User: The target is an isochorismatase-like domain-containing protein.

Target sequence: MMHKIGMFDRDSAYSLAGFENSGADFMSEYKSYIHDGKTIIASPHKVYGPEQNDLVLQLRKHRVDQVILAGMSANLCVESHLRELLEMGFEVAVVRDATAAAQIPDGDGYLAALTNFRFIANAVWSTDEAVERLRR

Starting antibody Fv, numbered sequentially along each chain: VH: QVQLQESGGGLVNLGGSMTLSCVASGFIFGLYMMSWVRQTPEKTLELVAAIMAFSLMTYYPDTLKGRVTISRDNAKKTLYLQMSSLNFEDTALYYCARLNGDYDALAYWGQGTTVTVSS VL: DIELTQSPPSLPVSLGDQVSISCRSSQSLLFFDGYNNLHWYLQKPGQSPKLVIYKASNLLSGVPDRFSGSGSGTDFTLKISRVAAEDLGLYFCSQVLQLRVTFGSGTKLEIK

Predicted structure:
């Protein structure tokens, strides 16, 4: 689907009204991890990267220098976060089996993203490798 | 040890509905890609549904879209498959499987639960 | 999506024979890391599929060295140099790309 100006509906961009139990809310099976008192929720990013939200501010305030990145879409929002975090001086590993992207007739967004992650990320890990490294 | 145990199969009428369950242990449940794979009476293997790590995305083959749903309950460490509008082609042995990320392959499989659709 | 064409569908053999099973992918499975993401499973009667070879040529622990895998890009082969009784069953090739999982149609390795 082509996204036009309606993607950034002004009323919805200025309000979190109706967020709880909406389609924009966290998946119910993960809410206990989100509301555990230890998880920081950054404001939504505006287009693809974290340039206009508080993610980097939160990372700096907590003295985080190394980031493990997962989510979607791999070739869009995830790659944009990766590139901006690298520009800001973070070390970033991407978890390849915890990211995804769409396939369109012109190409596969996931394969494109994996290629770029290999070129620019500090590491490209499996979930198993990420879990092992976090237990050290 | 990764362990997967399917249940919920049985005899079901044409056009009916059912839910399969897969209880898991030996890993941090919500962090892994998991899937339902079925084996037909002709012994072919086919994907029924898959769910991404963190439940970020689900995938269904086009022929099954609209009548199957994959989901998980992290507190119960249980993966679910909901099927509706069952037809004779849904008769199969249903396996729960988990990705091994180092191999990039479905390396962990349960013993399967059988669904038989009858008229 | 990715299709896997497996042949032959049946392989009647005598114990001690050398056999080959072929798998062809509709698109390249050679990934950015230099590995071919094509896997082989053996399913013995009454059992679930067991992974025997991952990423085209890597044997899982406990798989005898009479098994080998080869190929690159779109064409892959599993070979057994001397078929033993415990090697009989159904063989499947498979690939995983994100959530899209595909299997070959299977090859039954059975006694003549």

Expert: All structures and outcomes here are computed predictions, with nothing measured.

User: Suppose we change R to S at VH position 98 and F to K at VL position 31. The arginine forms a salt bridge with target D128, and the phenylalanine touches target L111. What happens to binding?

Expert: It probably weakens greatly. No reliable pose emerges, so the salt bridge, the hydrophobic contact or both may matter.

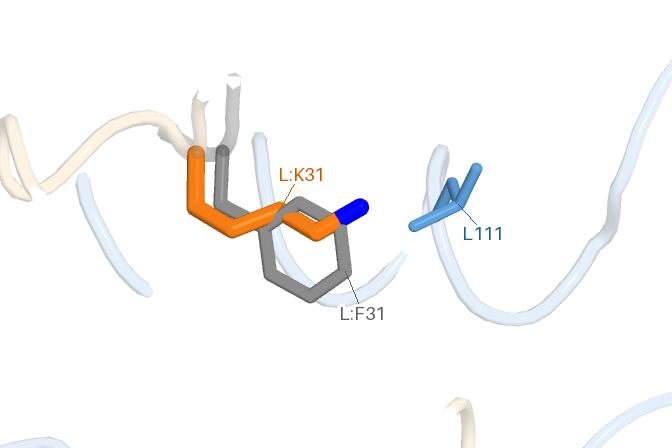
F to K at VL position 31 near target L111, with the old side chain gray, the new orange and the target blue. These views use one predicted model apiece and draw its polar contacts as dashes; only those that persist from model to model count as bonds in the text.

User: Would N to Q at VH position 100 plus F to S at VL position 32 alter binding? The asparagine grazes target D128, while the phenylalanine rests against target L114 and R118.

Expert: Yes, predicted binding is stronger, making this the current lead. VH Q100 still only grazes D128. VL S32 touches target T115 and hydrogen-bonds to R118, which gains a salt bridge with VL D33. These polar contacts may explain the gain, though neither edit is isolated.

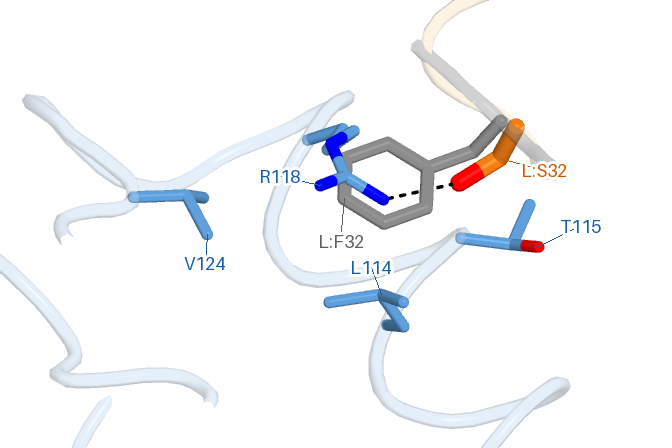
F to S at VL position 32, with target L114, T115 and R118.

User: Which way does affinity shift with R to Y at VH position 98 and G to A at VH position 101? In CDR-H3, the arginine pairs with target D128, and the glycine backbone bonds to target R96 and D128.

Expert: Likely downward. Alanine keeps those bonds and adds packing on target T127 and D128, but tyrosine hardly reaches D128. Losing the salt bridge is a plausible cause, as is crowding by alanine.

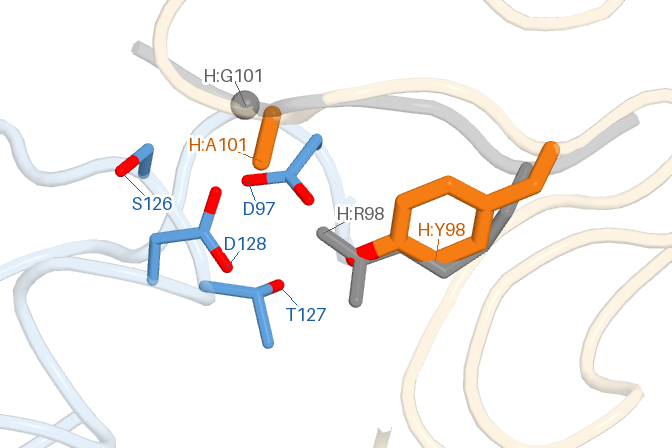
R to Y at VH position 98 and G to A at 101, with target T127 and D128.

User: Does S to Y at VL position 32 bind less or more avidly? This CDR-L1 serine contacts target T115 and R118.

Expert: More avidly, by prediction, and it becomes the current lead. Tyrosine lies against target R96, L114, R118 and V124, with a backbone hydrogen bond to R118. Its ring probably covers this patch of hydrophobic and arginine side chains more fully.

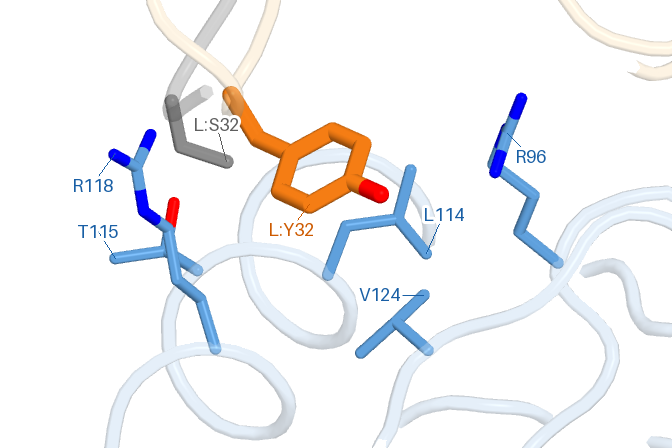
S to Y at VL position 32, with target R96, L114, R118 and V124.

User: Do M to V at VH position 52 and R to N at VL position 100 make the binder stickier? The methionine spans target A98, T99 and A100, and the arginine brushes target Q103.

Expert: No, it is predicted to be far less sticky. Valine reaches only A98, asparagine has no steady contact, and neighboring CDR-H2 contacts rearrange. Both replacements may be too short.

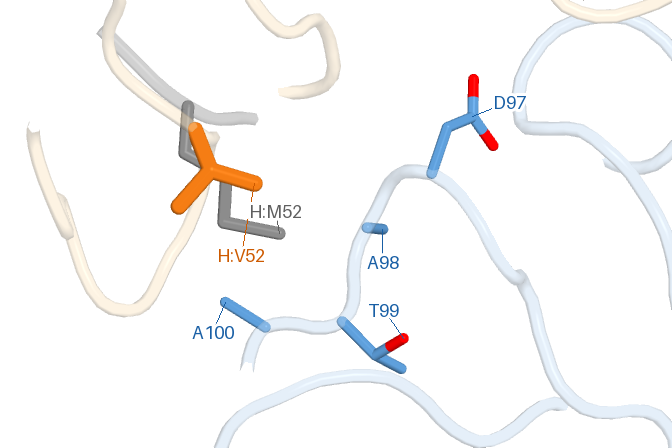
M to V at VH position 52, with target A98, T99 and A100.

User: Does Q to Y at VH position 100, where glutamine skims target D128, bind more tightly than the current lead?

Expert: No, modelled binding is weaker. Tyrosine settles against target D97, while VH A53 and F54 lose target A98. The bulky ring may push CDR-H2 out of place.

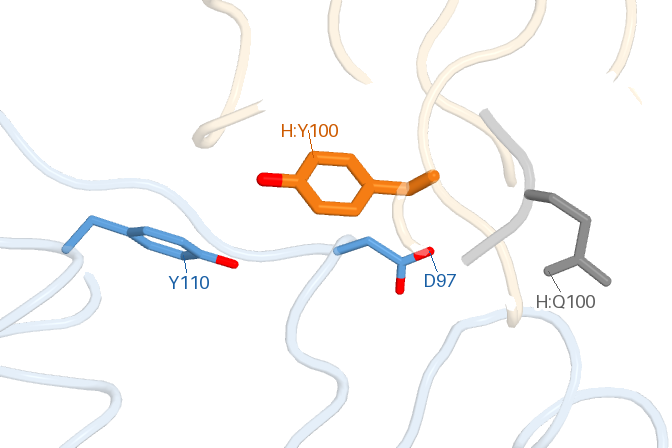
Q to Y at VH position 100 near target D97 and Y110, with the old binder overlaid on the new pose.

User: Suppose we change L to I at VH position 56, which touches target G71 and M72. What happens?

Expert: Probably little change, so leucine stays. Isoleucine, similarly sized and hydrophobic, keeps both contacts. VH M52 loses its packing, though without an evident cost.

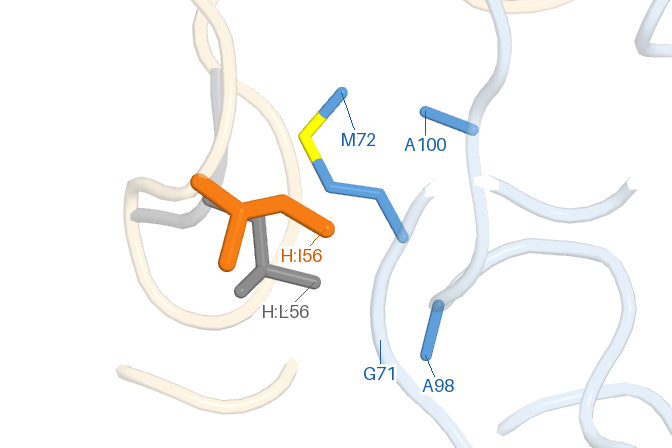
L to I at VH position 56, with target G71 and M72.

User: Would D to E at VL position 33 make a difference? Its backbone hydrogen-bonds to target R118.

Expert: Yes, weaker binding is expected. Glutamate makes no lasting contact, and VL Y32 also loses its bond to R118. With charge unchanged, the extra length may be disturbing CDR-L1.

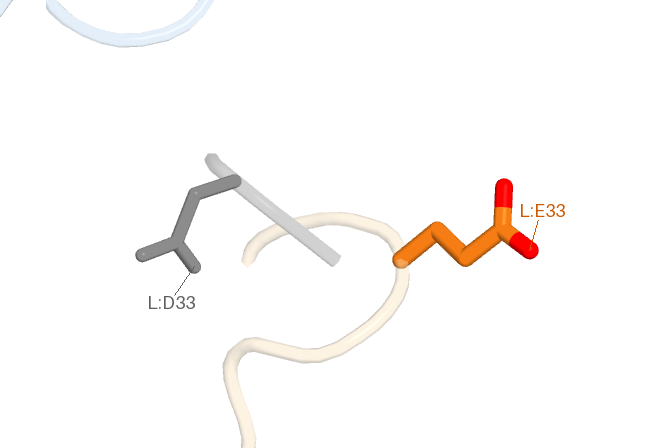
D to E at VL position 33, with the old binder overlaid on the new pose.

User: Predict the affinity shift for F to L at VH position 29 with Y to N at VL position 35. Neither residue steadily contacts the target.

Expert: Affinity likely rises, and this becomes the current lead. Neither replacement makes steady contact, but VH S55 and R72 gain hydrogen bonds to target Y30, and VH Q100 closes onto target D128. The effect seems indirect, perhaps through loop shape, and could come from either edit.

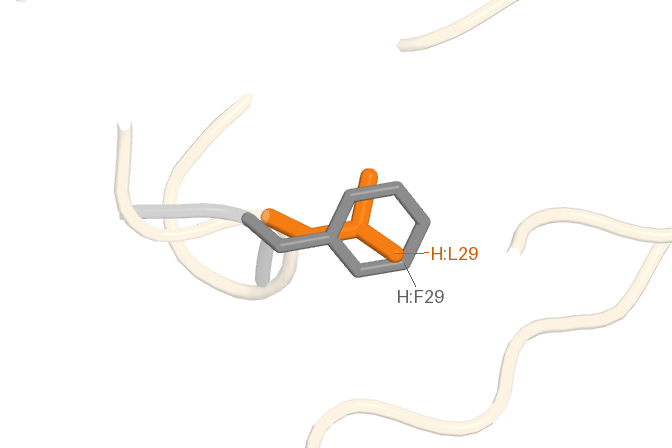
F to L at VH position 29.

User: Is binding less or more avid with F to I at VL position 31? The ring sits against target L111 and L114.

Expert: Less avid, in the prediction. Isoleucine holds neither leucine, and VL Y32 and D33 lose their backbone bonds to target R118. The ring's reach probably helps seat the whole loop.

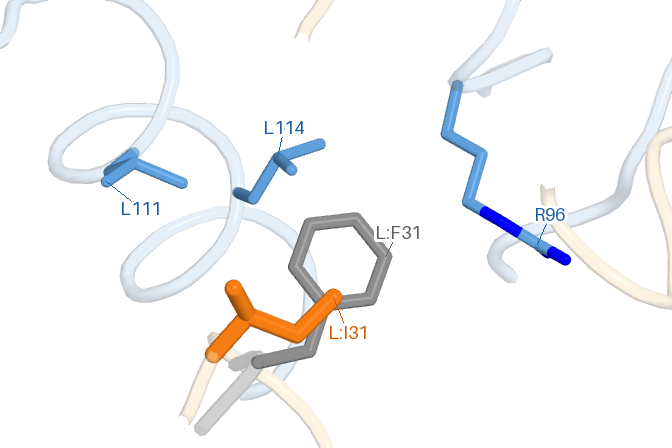
F to I at VL position 31, with target L111 and L114.

User: Does Q to D at VH position 100, now resting against target D128, make it stickier?

Expert: No, likely less sticky. Aspartate puts a negative charge beside D128, which suggests repulsion.

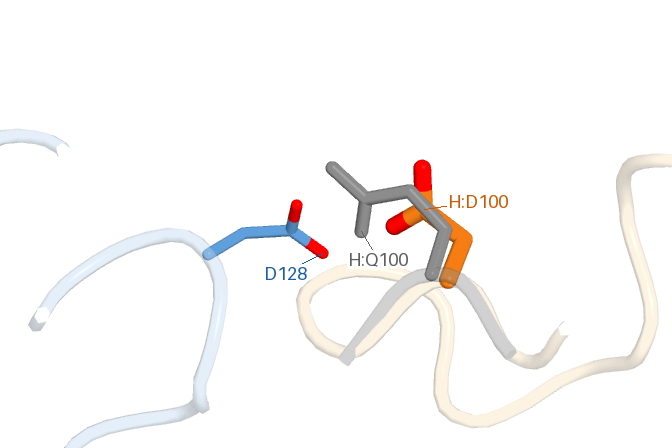
Q to D at VH position 100, with target D128.

User: Does binding tighten with Y to E at VL position 32 and Q to D at VL position 98? The tyrosine covers the patch around target R118, while the glutamine touches target A100 and Y110 and bonds to the A101 backbone.

Expert: No, computed binding is far weaker, with no dependable pose to inspect. Smaller, charged side chains may be poor substitutes for that packing, even near arginines.

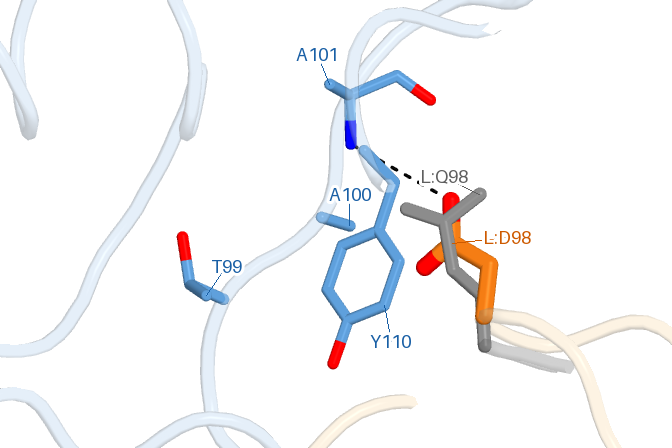
Q to D at VL position 98, with target A100, A101 and Y110.

User: What if we introduce Y to E at VH position 32 and F to I at VH position 54? The tyrosine meets target T127 and D128, and the phenylalanine meets target Y30 and A98.

Expert: Binding probably weakens sharply. The pose is too uncertain to give contacts, but two aromatic surfaces are gone, and glutamate could repel D128.

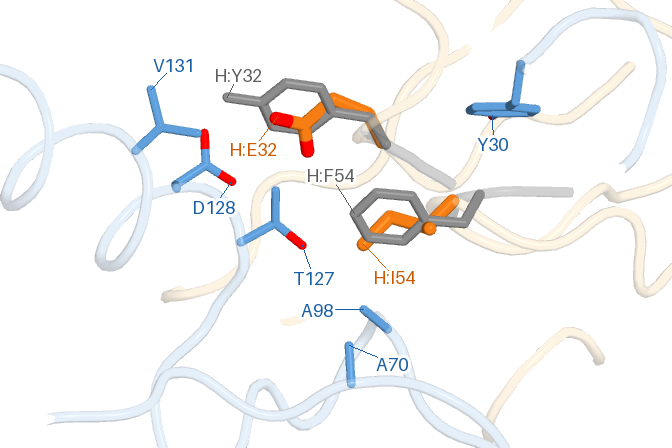
Y to E at VH position 32 and F to I at 54, overlaid on the earlier pose near target Y30, A98 and D128.

User: Would G to Y at VH position 30 with Y to N at VH position 32 change binding? The glycine backbone bonds to target Y30, and the existing tyrosine lies against target T127 and D128.

Expert: Yes, it is predicted to be much weaker. The new tyrosine touches target Y30 and Y33 but lacks the backbone bond, and asparagine scarcely reaches D128. The added packing apparently cannot offset these losses.

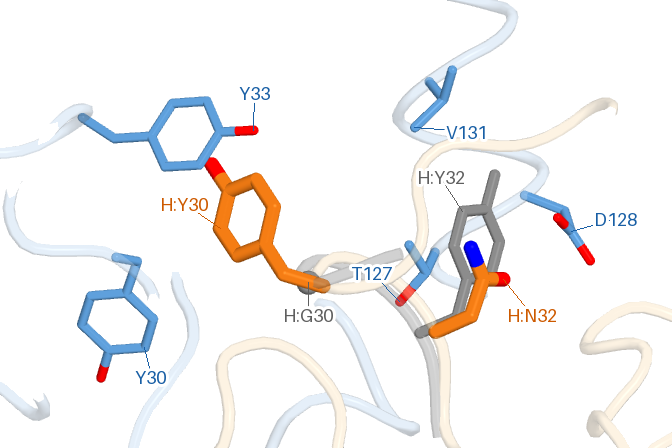
G to Y at VH position 30 and Y to N at 32, with target Y30, Y33 and D128.

User: Where does affinity go with G to L at VH position 101, whose backbone bonds to target R96 and D128?

Expert: Likely steeply downward. Leucine contacts target D97, S126, T127 and D128, yet the D128 hydrogen bond disappears, as does the bond from VH F54 to target Y30. The side chain may wedge the surfaces apart.

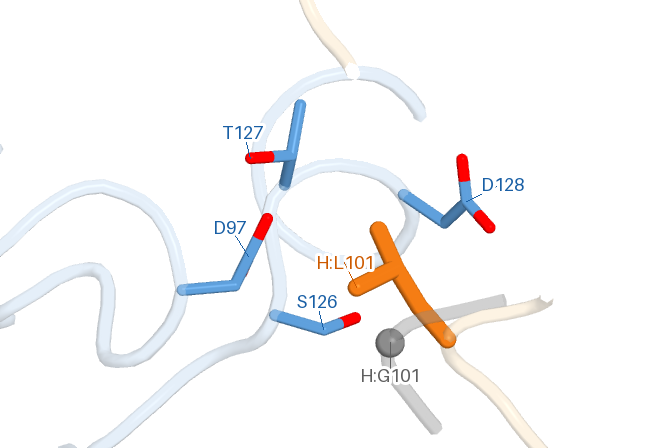
G to L at VH position 101, with target D97, S126, T127 and D128.

User: Do G to L at VH position 30 and Y to L at VH position 32 give less or more avid binding? Again, glycine bonds to target Y30, and tyrosine touches target T127 and D128.

Expert: Less avid binding is expected. VH L30 trades the backbone bond for packing against target Y30 and Y33, and VH L32 keeps only T127. Either loss could be responsible.

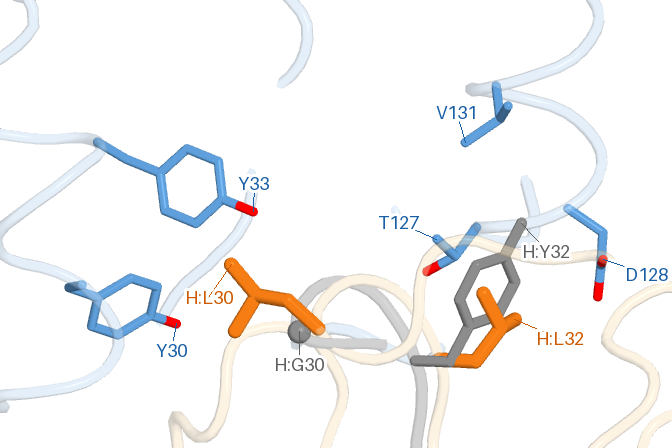
G to L at VH position 30 and Y to L at 32, with target Y30, Y33 and T127.

User: Does G to M at VH position 101, the glycine bonded to target R96 and D128, make it stickier?

Expert: No, far less sticky in the model. Methionine touches target D97, S126 and T127 but loses the D128 bond. As with leucine, there seems to be too little room.

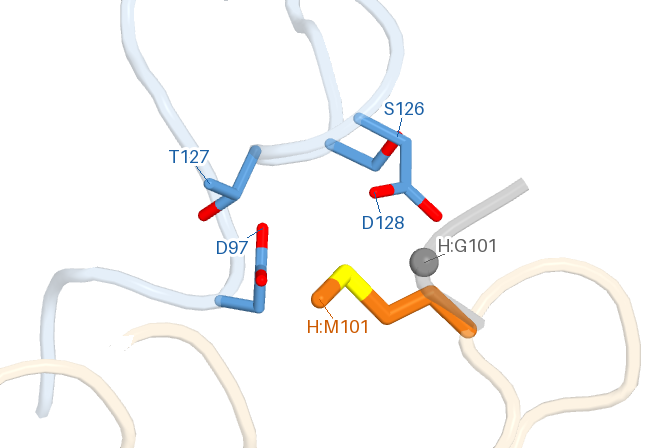
G to M at VH position 101, with target D97, S126, T127 and D128.

User: Which design is best overall, and what does this target want?

Expert: The current lead, predicted to bind far better than the start, with a moderately confident interface. Its VH carries F to L at position 29 and N to Q at 100, and its VL carries F to Y at position 32 and Y to N at 35.

Final sequence: VH: QVQLQESGGGLVNLGGSMTLSCVASGFILGLYMMSWVRQTPEKTLELVAAIMAFSLMTYYPDTLKGRVTISRDNAKKTLYLQMSSLNFEDTALYYCARLQGDYDALAYWGQGTTVTVSS VL: DIELTQSPPSLPVSLGDQVSISCRSSQSLLFYDGNNNLHWYLQKPGQSPKLVIYKASNLLSGVPDRFSGSGSGTDFTLKISRVAAEDLGLYFCSQVLQLRVTFGSGTKLEIK

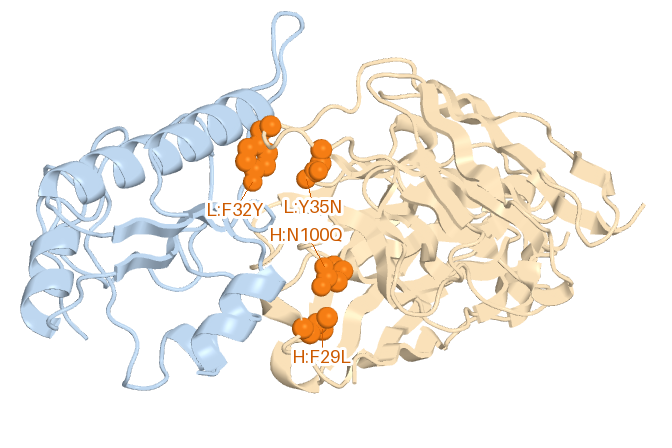
The final complex, with the target pale blue, the binder pale orange and the changed side chains as orange spheres.

The predictions favor aromatic VL F31 and Y32 against target L111, L114 and R118, with the short VL D33 alongside. Around target D128, they favor tiny VH G101, neutral VH Q100 and probably positive VH R98. Paired edits also suggest keeping VH G30 for its backbone bond, aromatic VH Y32 and F54, long VH M52 and polar VL Q98. They disfavor bulk at VH position 101, an acid or large ring at VH position 100, and extra packing that comes at the cost of backbone hydrogen bonds.